# Grease Beside an Acid: A Nanobody on the Phosphatase SixA

The target is SixA, a phosphohistidine phosphatase from Pseudomonadota, an enzyme that removes phosphate from histidine; the chain shown may be one domain of it. The site studied here poses a mixed chemical problem. Oily side chains on its helices lie close to an acidic glutamate, and a polar loop runs along one edge. A binder must bury grease, answer a negative charge and fit against a loop, all with neighboring residues.

Every structure and outcome here was computed, not measured: the binding effects are plausible, but they remain predictions.

Target sequence: MPDTQLVKNVILWRHADAELCAPGQTDMARPLTAKGLKQSRAMAQWLQQYLPKNTVVLVSPALRALQTAEALNGKVIIEDVFQPDTRLTEVLAYLHQHTAENVLIVGHQPWLGELVAALLCLGDTPAVSVKKGAVWWLRLRQQGGSTYQLFSVQTPQLLD

The binder is a nanobody, which meets its target through three loops, CDR1, CDR2 and CDR3. Its residues are numbered sequentially along the chain shown, not by an antibody scheme.

Starting nanobody sequence: DVQLVESGGGLVNPGGSLRLSCAASGREVGFLPLGWFRQAPGKEREFVVAIRVSGTTIDAVSLEGRFTISRDNAKNTVYLQINSLRPEDTAVYYCASTVFFGPNPTPGPSDFEYWGQGTLVTVSS

In the starting model, the binder's Phe31 (CDR1) lay on the target's Met28, Ala29 and Leu63. Its Arg52 (CDR2) paired with the target's Glu70, and its Phe100 (CDR3) rested on the target's Lys75 and Val76. Each trial below was compared with the baseline, the best design so far, which changed only when a variant ranked better.

## The helical patch under CDR1

Trial 1 made one edit, Phe31→His. The old phenylalanine covered the target's Met28, Ala29 and Leu63, an entirely nonpolar set. Histidine is also aromatic, but its ring is smaller and polar. The variant ranked worse, and the baseline stood. His31 could not be placed with confidence, probably because a polar ring gains less than an oily one from burial against such neighbors.

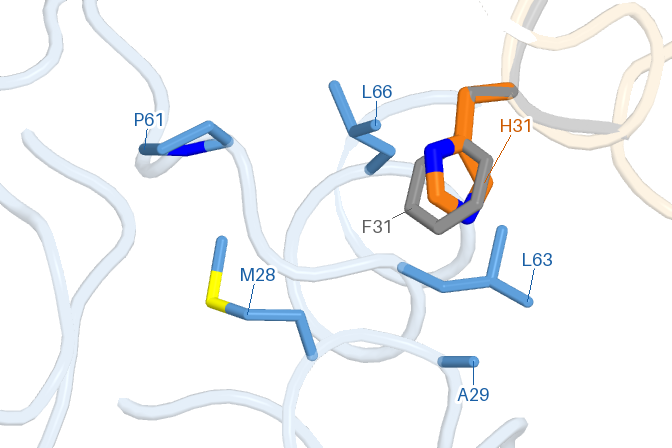
Phe31→His laid onto the earlier design's pose, with the old side chain gray, the new one orange and the target's Met28, Ala29, Pro61, Leu63 and Leu66 blue. In every panel, a dashed line is a polar contact in that particular model; the text goes by what most predictions agree on, which may be fewer bonds.

Trial 2 turned to the neighboring CDR1 residue with Gly30→Asp. Glycine has no side chain, and here it only grazed the target's Leu63; aspartate brings a negative charge. This edit was predicted to weaken binding, so the baseline was kept. The model gave no reliable position for Asp30. A likely reason is that a charge is poorly served beside an oily leucine.

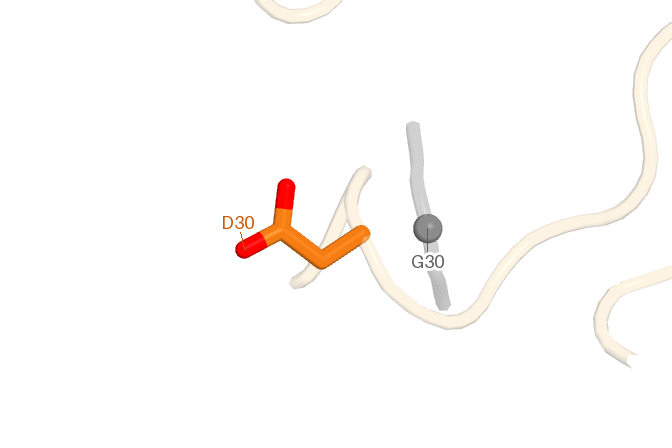
Gly30→Asp laid onto the earlier design's pose; no target residue is close enough to be drawn.

Trial 3 combined Phe31→Tyr/Phe101→His. Phe31 still covered the target's Met28, Ala29 and Leu63, while Phe101, in CDR3, made only slight contact with the target's Asn73 and Gly74. Tyrosine keeps the full aromatic ring and adds a hydroxyl. The pair ranked worse than the baseline, which carried on unchanged. Neither new side chain settled into a trustworthy pose. The added polarity at position 31 may have been a cost, but the two edits were not separated.

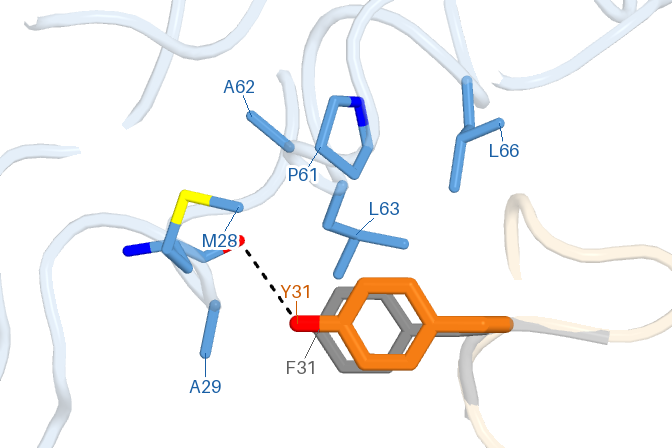
Phe31→Tyr beside the target's Met28, Ala29, Pro61, Ala62, Leu63 and Leu66.

## From the Asn73–Val76 loop to Glu70

Trial 4 tested Phe100→Tyr/Gly102→Leu, both in CDR3. Phe100 lay against the target's Lys75 and Val76; Gly102 lightly touched the target's Asn73. One edit added a hydroxyl, the other a bulky oily side chain where there had been none. Together they were expected to hurt, and the baseline remained in place. Both new residues were modeled without confidence. Extra size at 102 or extra polarity at 100 could be responsible, and the trial cannot say which.

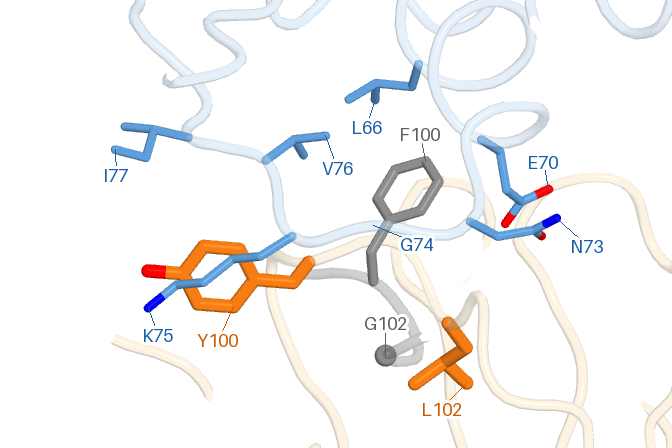
Phe100→Tyr/Gly102→Leu laid onto the earlier design's pose, near the target's Leu66, Glu70, Asn73, Gly74, Lys75, Val76 and Ile77.

Trial 5 joined Gly30→Ile/Pro33→Val in CDR1 with Ser54→Thr in CDR2. Gly30 skimmed the target's Leu63, and Pro33 the target's Glu70. Ser54 hydrogen-bonded to Glu70 through both its backbone and its side chain. Threonine keeps serine's hydroxyl and adds a methyl group. This variant ranked far better and became the new baseline. Ile30 now lay on the target's Ala29, and Thr54 kept both hydrogen bonds while also packing on Leu37, Gln67 and Glu70. Val33 made no lasting contact. The added nonpolar surface is a reasonable explanation, though the share owed to each edit is unknown.

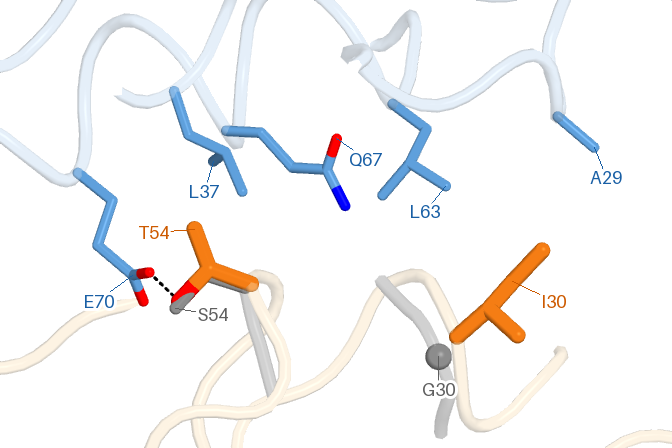
Gly30→Ile and Ser54→Thr near the target's Ala29, Leu37, Leu63, Gln67 and Glu70.

Trial 6 changed three adjacent CDR2 residues: Arg52→His/Val53→Tyr/Thr54→Asn. Arg52 formed a salt bridge with the target's Glu70, packed on it, bonded to its backbone and also reached Asn73. Val53 packed on the target's Leu66, Gln67 and Glu70 and made backbone hydrogen bonds to the last two. Thr54 had the contacts just described. The triple edit was predicted to bind much more weakly, leaving the baseline as it was. None of the three new residues had a dependable pose. Histidine carries a positive charge less reliably than arginine, which may have left Glu70 poorly answered, but the other edits could have contributed.

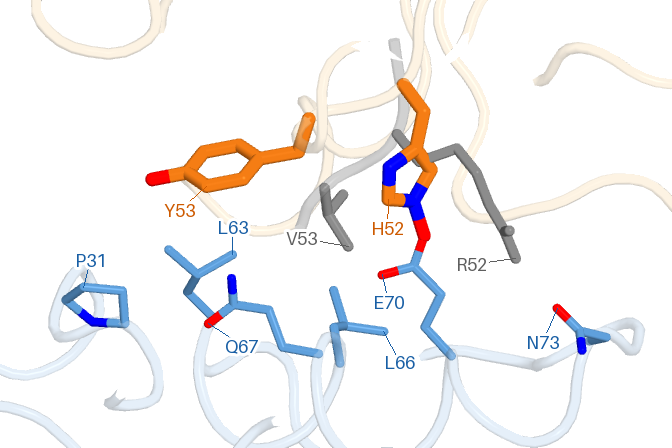
Arg52→His and Val53→Tyr near the target's Pro31, Leu63, Leu66, Gln67, Glu70 and Asn73.

Trial 7 made a single CDR3 edit, Pro103→Gly. The proline brushed the target's Asn73 and Gly74 without firm contact, and glycine removes its side chain altogether. The edit was expected to help, and the variant became the baseline. Gly103 formed a backbone-to-backbone hydrogen bond with the target's Asn73. Elsewhere, Ile30 gained packing on Leu63 and Phe100 on Ala69, while Arg52 lost its bond to Glu70's backbone and Val53 its packing on Glu70. With contacts both gained and lost, the tally does not clearly explain the improvement.

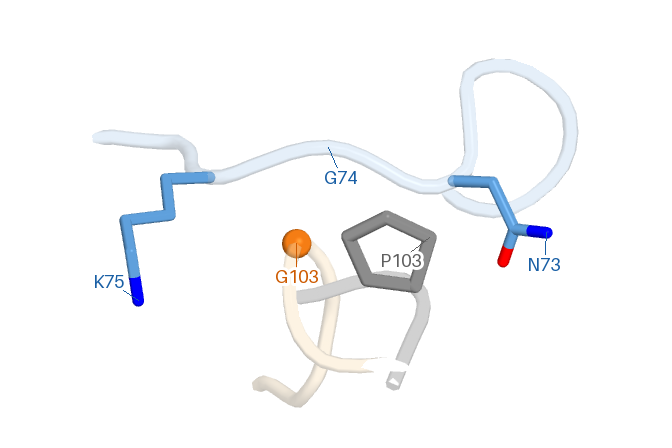
Pro103→Gly near the target's Asn73, Gly74 and Lys75.

Trial 8 tested Arg52→Gly alone. In the current baseline, Arg52 packed on the target's Glu70, formed a salt bridge with it and hydrogen-bonded to Asn73. Glycine offers neither charge nor reach. The variant ranked far worse, and the baseline held. Gly52 had only slight contact with Glu70, and new packing by Val53 on that residue did not make up the difference. The simplest inference is that Glu70 had lost its partner of opposite charge.

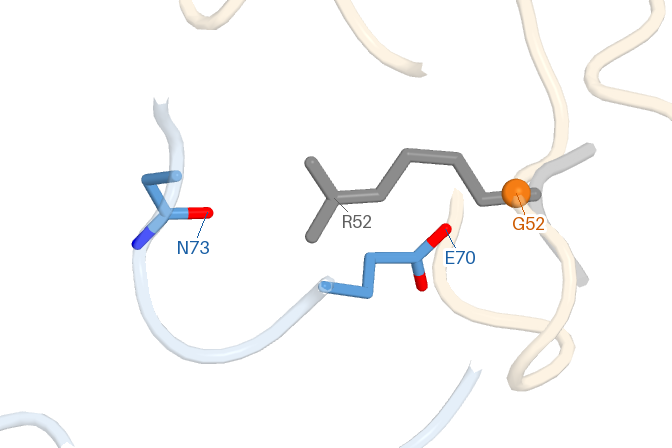
Arg52→Gly near the target's Glu70 and Asn73.

## The CDR3 edge near Ile78

Trial 9 paired Thr98→Met/Val99→Glu. Thr98 had no lasting contact with the target, whereas Val99 packed on the target's Ile78. The edits placed a longer oily side chain at one position and a negative charge at the next. The pair ranked better, and both edits were carried forward in a new baseline. Yet Met98 still had no steady contact, Glu99 only skirted Ile78, and Gly103 lost its hydrogen bond with Asn73. The visible contacts do not explain this gain.

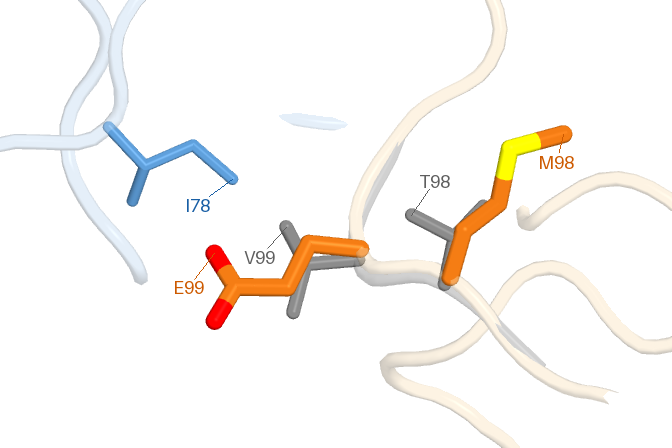
Thr98→Met/Val99→Glu near the target's Ile78.

## Where the three loops meet

Trial 10 touched every loop with Phe31→Leu/Arg52→Lys/Gly102→Phe. Phe31 covered the target's Met28, Ala29 and Leu63; Arg52 held Glu70 and Asn73; Gly102 shared a backbone-to-backbone hydrogen bond with the target's Gly74. Leucine is still oily, and lysine still positive. Even so, binding was predicted to be far weaker, and the baseline survived. All three replacements lacked a confident placement. Preserving oiliness at 31 and charge at 52 was evidently not enough in this combination, though which edit cost most remains open.

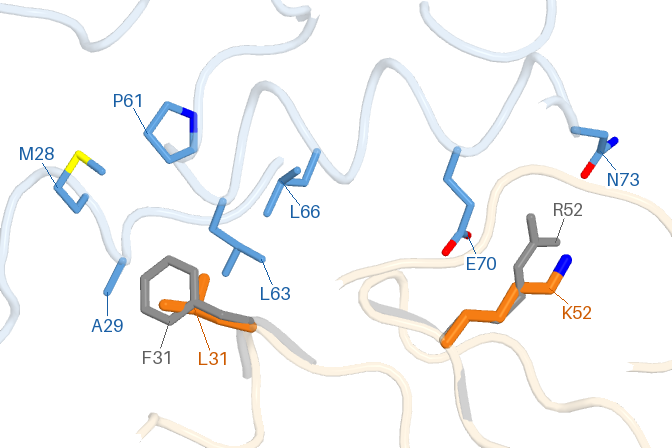
Phe31→Leu and Arg52→Lys laid onto the earlier design's pose, near the target's Met28, Ala29, Pro61, Leu63, Leu66, Glu70 and Asn73.

Trial 11 made the edit Gly103→Pro, returning the starting residue to the improved background. Gly103 now touched the target's Asn73 only lightly. The variant ranked worse, so glycine stayed in the baseline. Pro103 actually packed on the target's Gly74, and Arg52 regained a hydrogen bond to Glu70's backbone. The contacts therefore fail to account for the loss, but the preference for glycine agreed with trial 7.

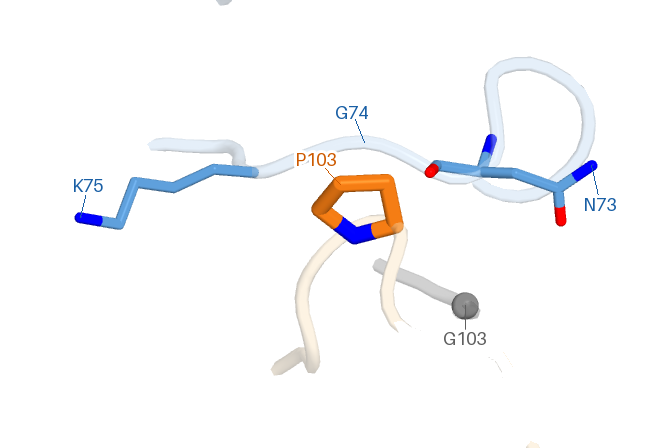
Gly103→Pro near the target's Asn73, Gly74 and Lys75.

Trial 12 combined Glu99→Met/Phe100→Asn. Glu99 barely met the target's Ile78. Phe100 by now packed on the target's Leu66, Ala69, Glu70 and Val76, and asparagine is both smaller and polar. The pair was expected to hurt badly, and the baseline went on unaltered. Neither residue was placed reliably. Losing an oily ring from a largely nonpolar pocket is a likely cause, although the change at 99 came with it.

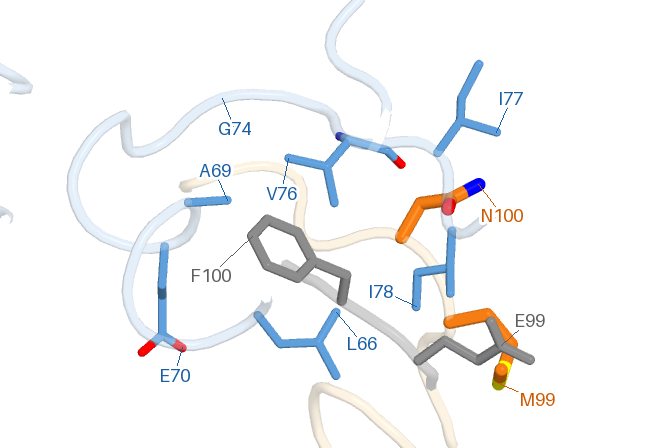
Glu99→Met/Phe100→Asn near the target's Leu66, Ala69, Glu70, Gly74, Val76, Ile77 and Ile78.

Trial 13 introduced Thr54→His/Phe100→Trp/Gly102→Thr. Thr54 packed on the target's Leu37, Gln67 and Glu70 and hydrogen-bonded to Glu70; Phe100 filled the site described in trial 12; Gly102 kept its backbone bond to Gly74. All three edits added size. The result ranked far worse, and the baseline was retained. The model was unsure of every new side chain. Crowding is a plausible reason, but it cannot be assigned to one position.

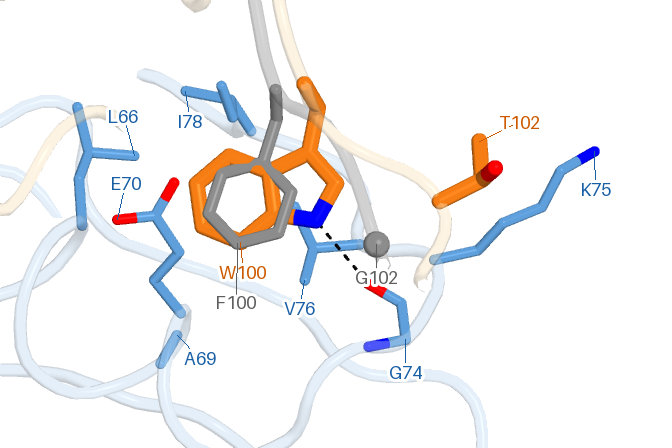
Phe100→Trp/Gly102→Thr near the target's Leu66, Ala69, Glu70, Gly74, Lys75, Val76 and Ile78.

Trial 14 also spanned the loops, with Ile30→Leu/Val53→Glu/Gly102→Arg. Ile30 packed on the target's Ala29 and Leu63. Val53 packed on Leu66 and Gln67, with backbone hydrogen bonds to Gln67 and Glu70, and Gly102 bonded to Gly74 through its backbone. A much weaker interface was predicted, so nothing was carried forward. No new residue took up a well-defined position. Glu53 would bring a second negative charge near Glu70, a probable source of repulsion, but two other edits were present.

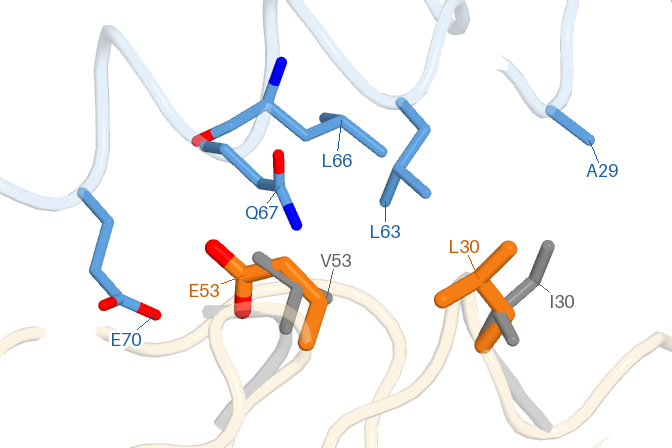
Ile30→Leu and Val53→Glu laid onto the earlier design's pose, near the target's Ala29, Leu63, Leu66, Gln67 and Glu70.

Trial 15 joined Ile30→Leu/Arg52→Asn/Thr56→Tyr. Ile30 and Arg52 had their baseline contacts, while Thr56, also in CDR2, just touched the target's Glu70. Asparagine is polar but uncharged. The variant ranked far worse, and the baseline persisted. The poses of all three new residues were uncertain. Loss of the positive charge facing Glu70 is the likeliest reason, with the other edits as possible contributors.

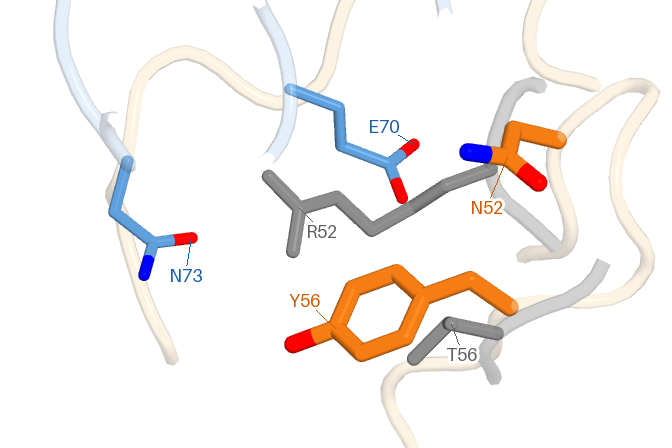
Arg52→Asn/Thr56→Tyr laid onto the earlier design's pose, near the target's Glu70 and Asn73.

## Around Glu70

Trial 16 tested Arg52→Asn/Thr56→Glu. Arg52 supplied the salt bridge to the target's Glu70 and the hydrogen bond to Asn73; Thr56 merely touched Glu70. This pair, too, was predicted to bind far more weakly, and the baseline was unchanged. Asn52 did pack on and hydrogen-bond to Glu70, but Glu56 put a like charge close by. Val53 and Thr54 each lost a hydrogen bond to Glu70, while Phe101 gained a backbone one with Val76. Removing a positive charge and adding a negative one probably both worked against the site.

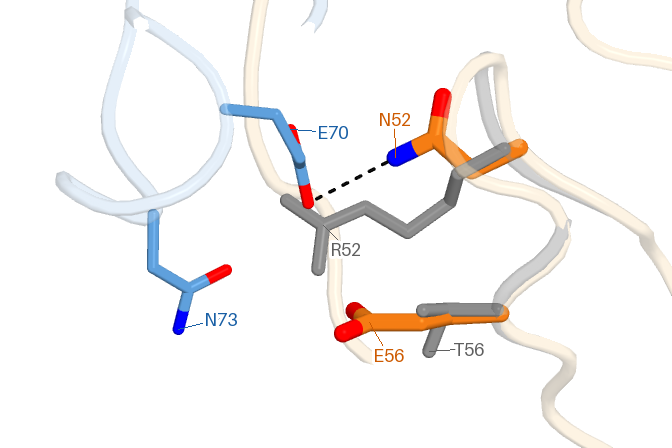
Arg52→Asn/Thr56→Glu near the target's Glu70 and Asn73.

Trial 17 made two conservative edits, Val53→Ile/Thr54→Ser. Val53 packed on the target's Leu66 and Gln67, and Thr54 on Leu37, Gln67 and Glu70; both also hydrogen-bonded to the target. Isoleucine is slightly larger than valine, and serine lacks threonine's methyl. The variant ranked worse, and the baseline stayed. The hydrogen bonds of both residues survived, and Arg52 added one to Glu70's backbone. However, Ile53 no longer packed on Leu66, and Ser54 lost its packing altogether. Reduced nonpolar contact may explain the drop.

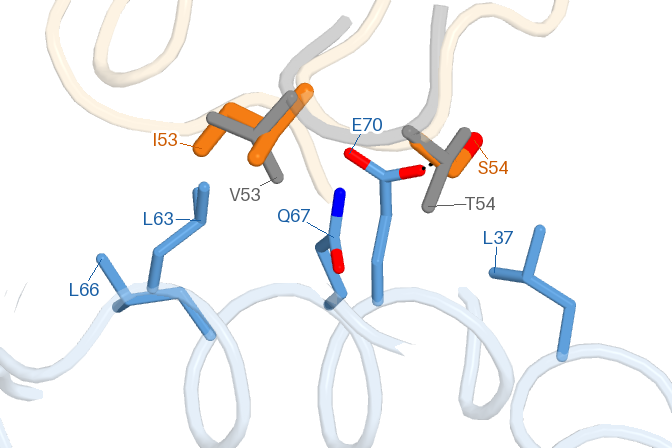
Val53→Ile/Thr54→Ser near the target's Leu37, Leu63, Leu66, Gln67 and Glu70.

Trial 18 placed Arg52→Gly in the current baseline, which differed from that of trial 8 by Met98 and Glu99. Arg52 again packed on the target's Glu70, formed a salt bridge with it and hydrogen-bonded to Asn73. The edit was expected to hurt severely, and the baseline was kept. Gly52 retained only a faint contact with Glu70. The lost charge pairing again offers the plainest explanation.

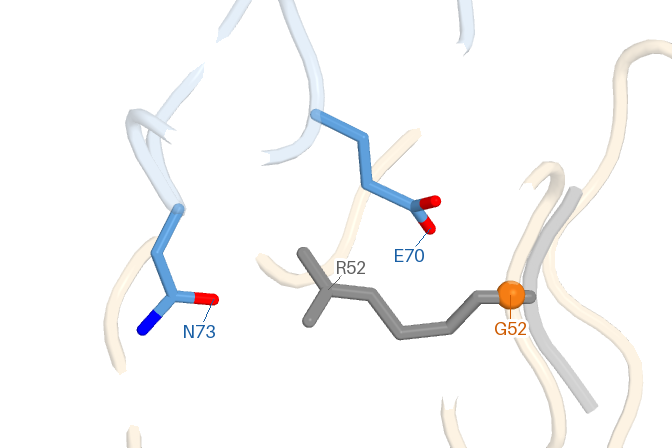
Arg52→Gly near the target's Glu70 and Asn73.

## The complete interface

The best design was the baseline set in trial 9. It carried Gly30→Ile/Pro33→Val/Ser54→Thr/Thr98→Met/Val99→Glu/Pro103→Gly and ranked far better than the start, with a confidently modeled interface.

Final nanobody sequence: DVQLVESGGGLVNPGGSLRLSCAASGREVIFLVLGWFRQAPGKEREFVVAIRVTGTTIDAVSLEGRFTISRDNAKNTVYLQINSLRPEDTAVYYCASMEFFGGNPTPGPSDFEYWGQGTLVTVSS

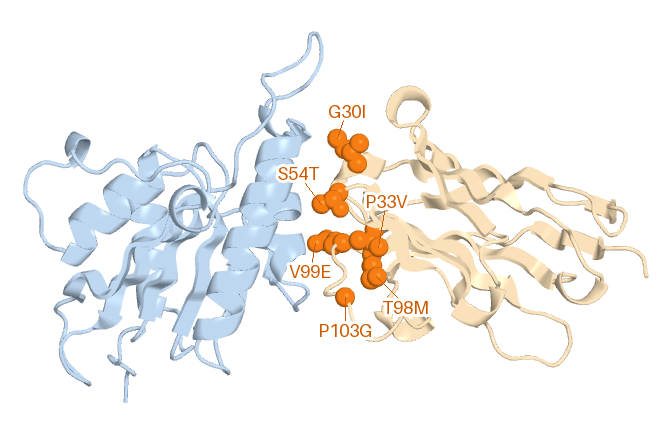
The whole final complex, with the target pale blue, the binder pale orange and the side chains that differ from the start shown as orange spheres.

## What this target wants from a binder

The predictions most firmly favor arginine at binder position 52, opposite the target's Glu70 and Asn73. Glycine there ranked far worse twice as a lone edit. Histidine, lysine and asparagine also fared far worse, though always in company, so a positive charge alone may not suffice. Nearby acids are best avoided: glutamate at 53 or 56 appeared only in variants that ranked far worse.

On the helical patch, the predictions favor phenylalanine at 31. Histidine lost on its own; tyrosine and leucine lost alongside other edits. Position 30 appears to suit isoleucine, which arrived within a successful trio, while aspartate failed alone and leucine failed only in combinations. Compact, partly nonpolar residues seem best in CDR2, with valine at 53 and threonine at 54, whose hydroxyl and methyl both found use. Neither preference was isolated.

In CDR3, phenylalanine at 100 is favored over tyrosine, asparagine and tryptophan, and glycine at 102 over leucine, phenylalanine, threonine and arginine, but every one of those tests was mixed. Glycine at 103 has firmer support, having beaten proline in both directions as a single edit, for reasons the contacts do not show. Methionine at 98 with glutamate at 99 is favored only as a pair, and is equally unexplained.

Overall, the predictions favor oily side chains over the helices, one well-placed arginine for Glu70, and little bulk where CDR3 runs along the Asn73–Gly74 loop.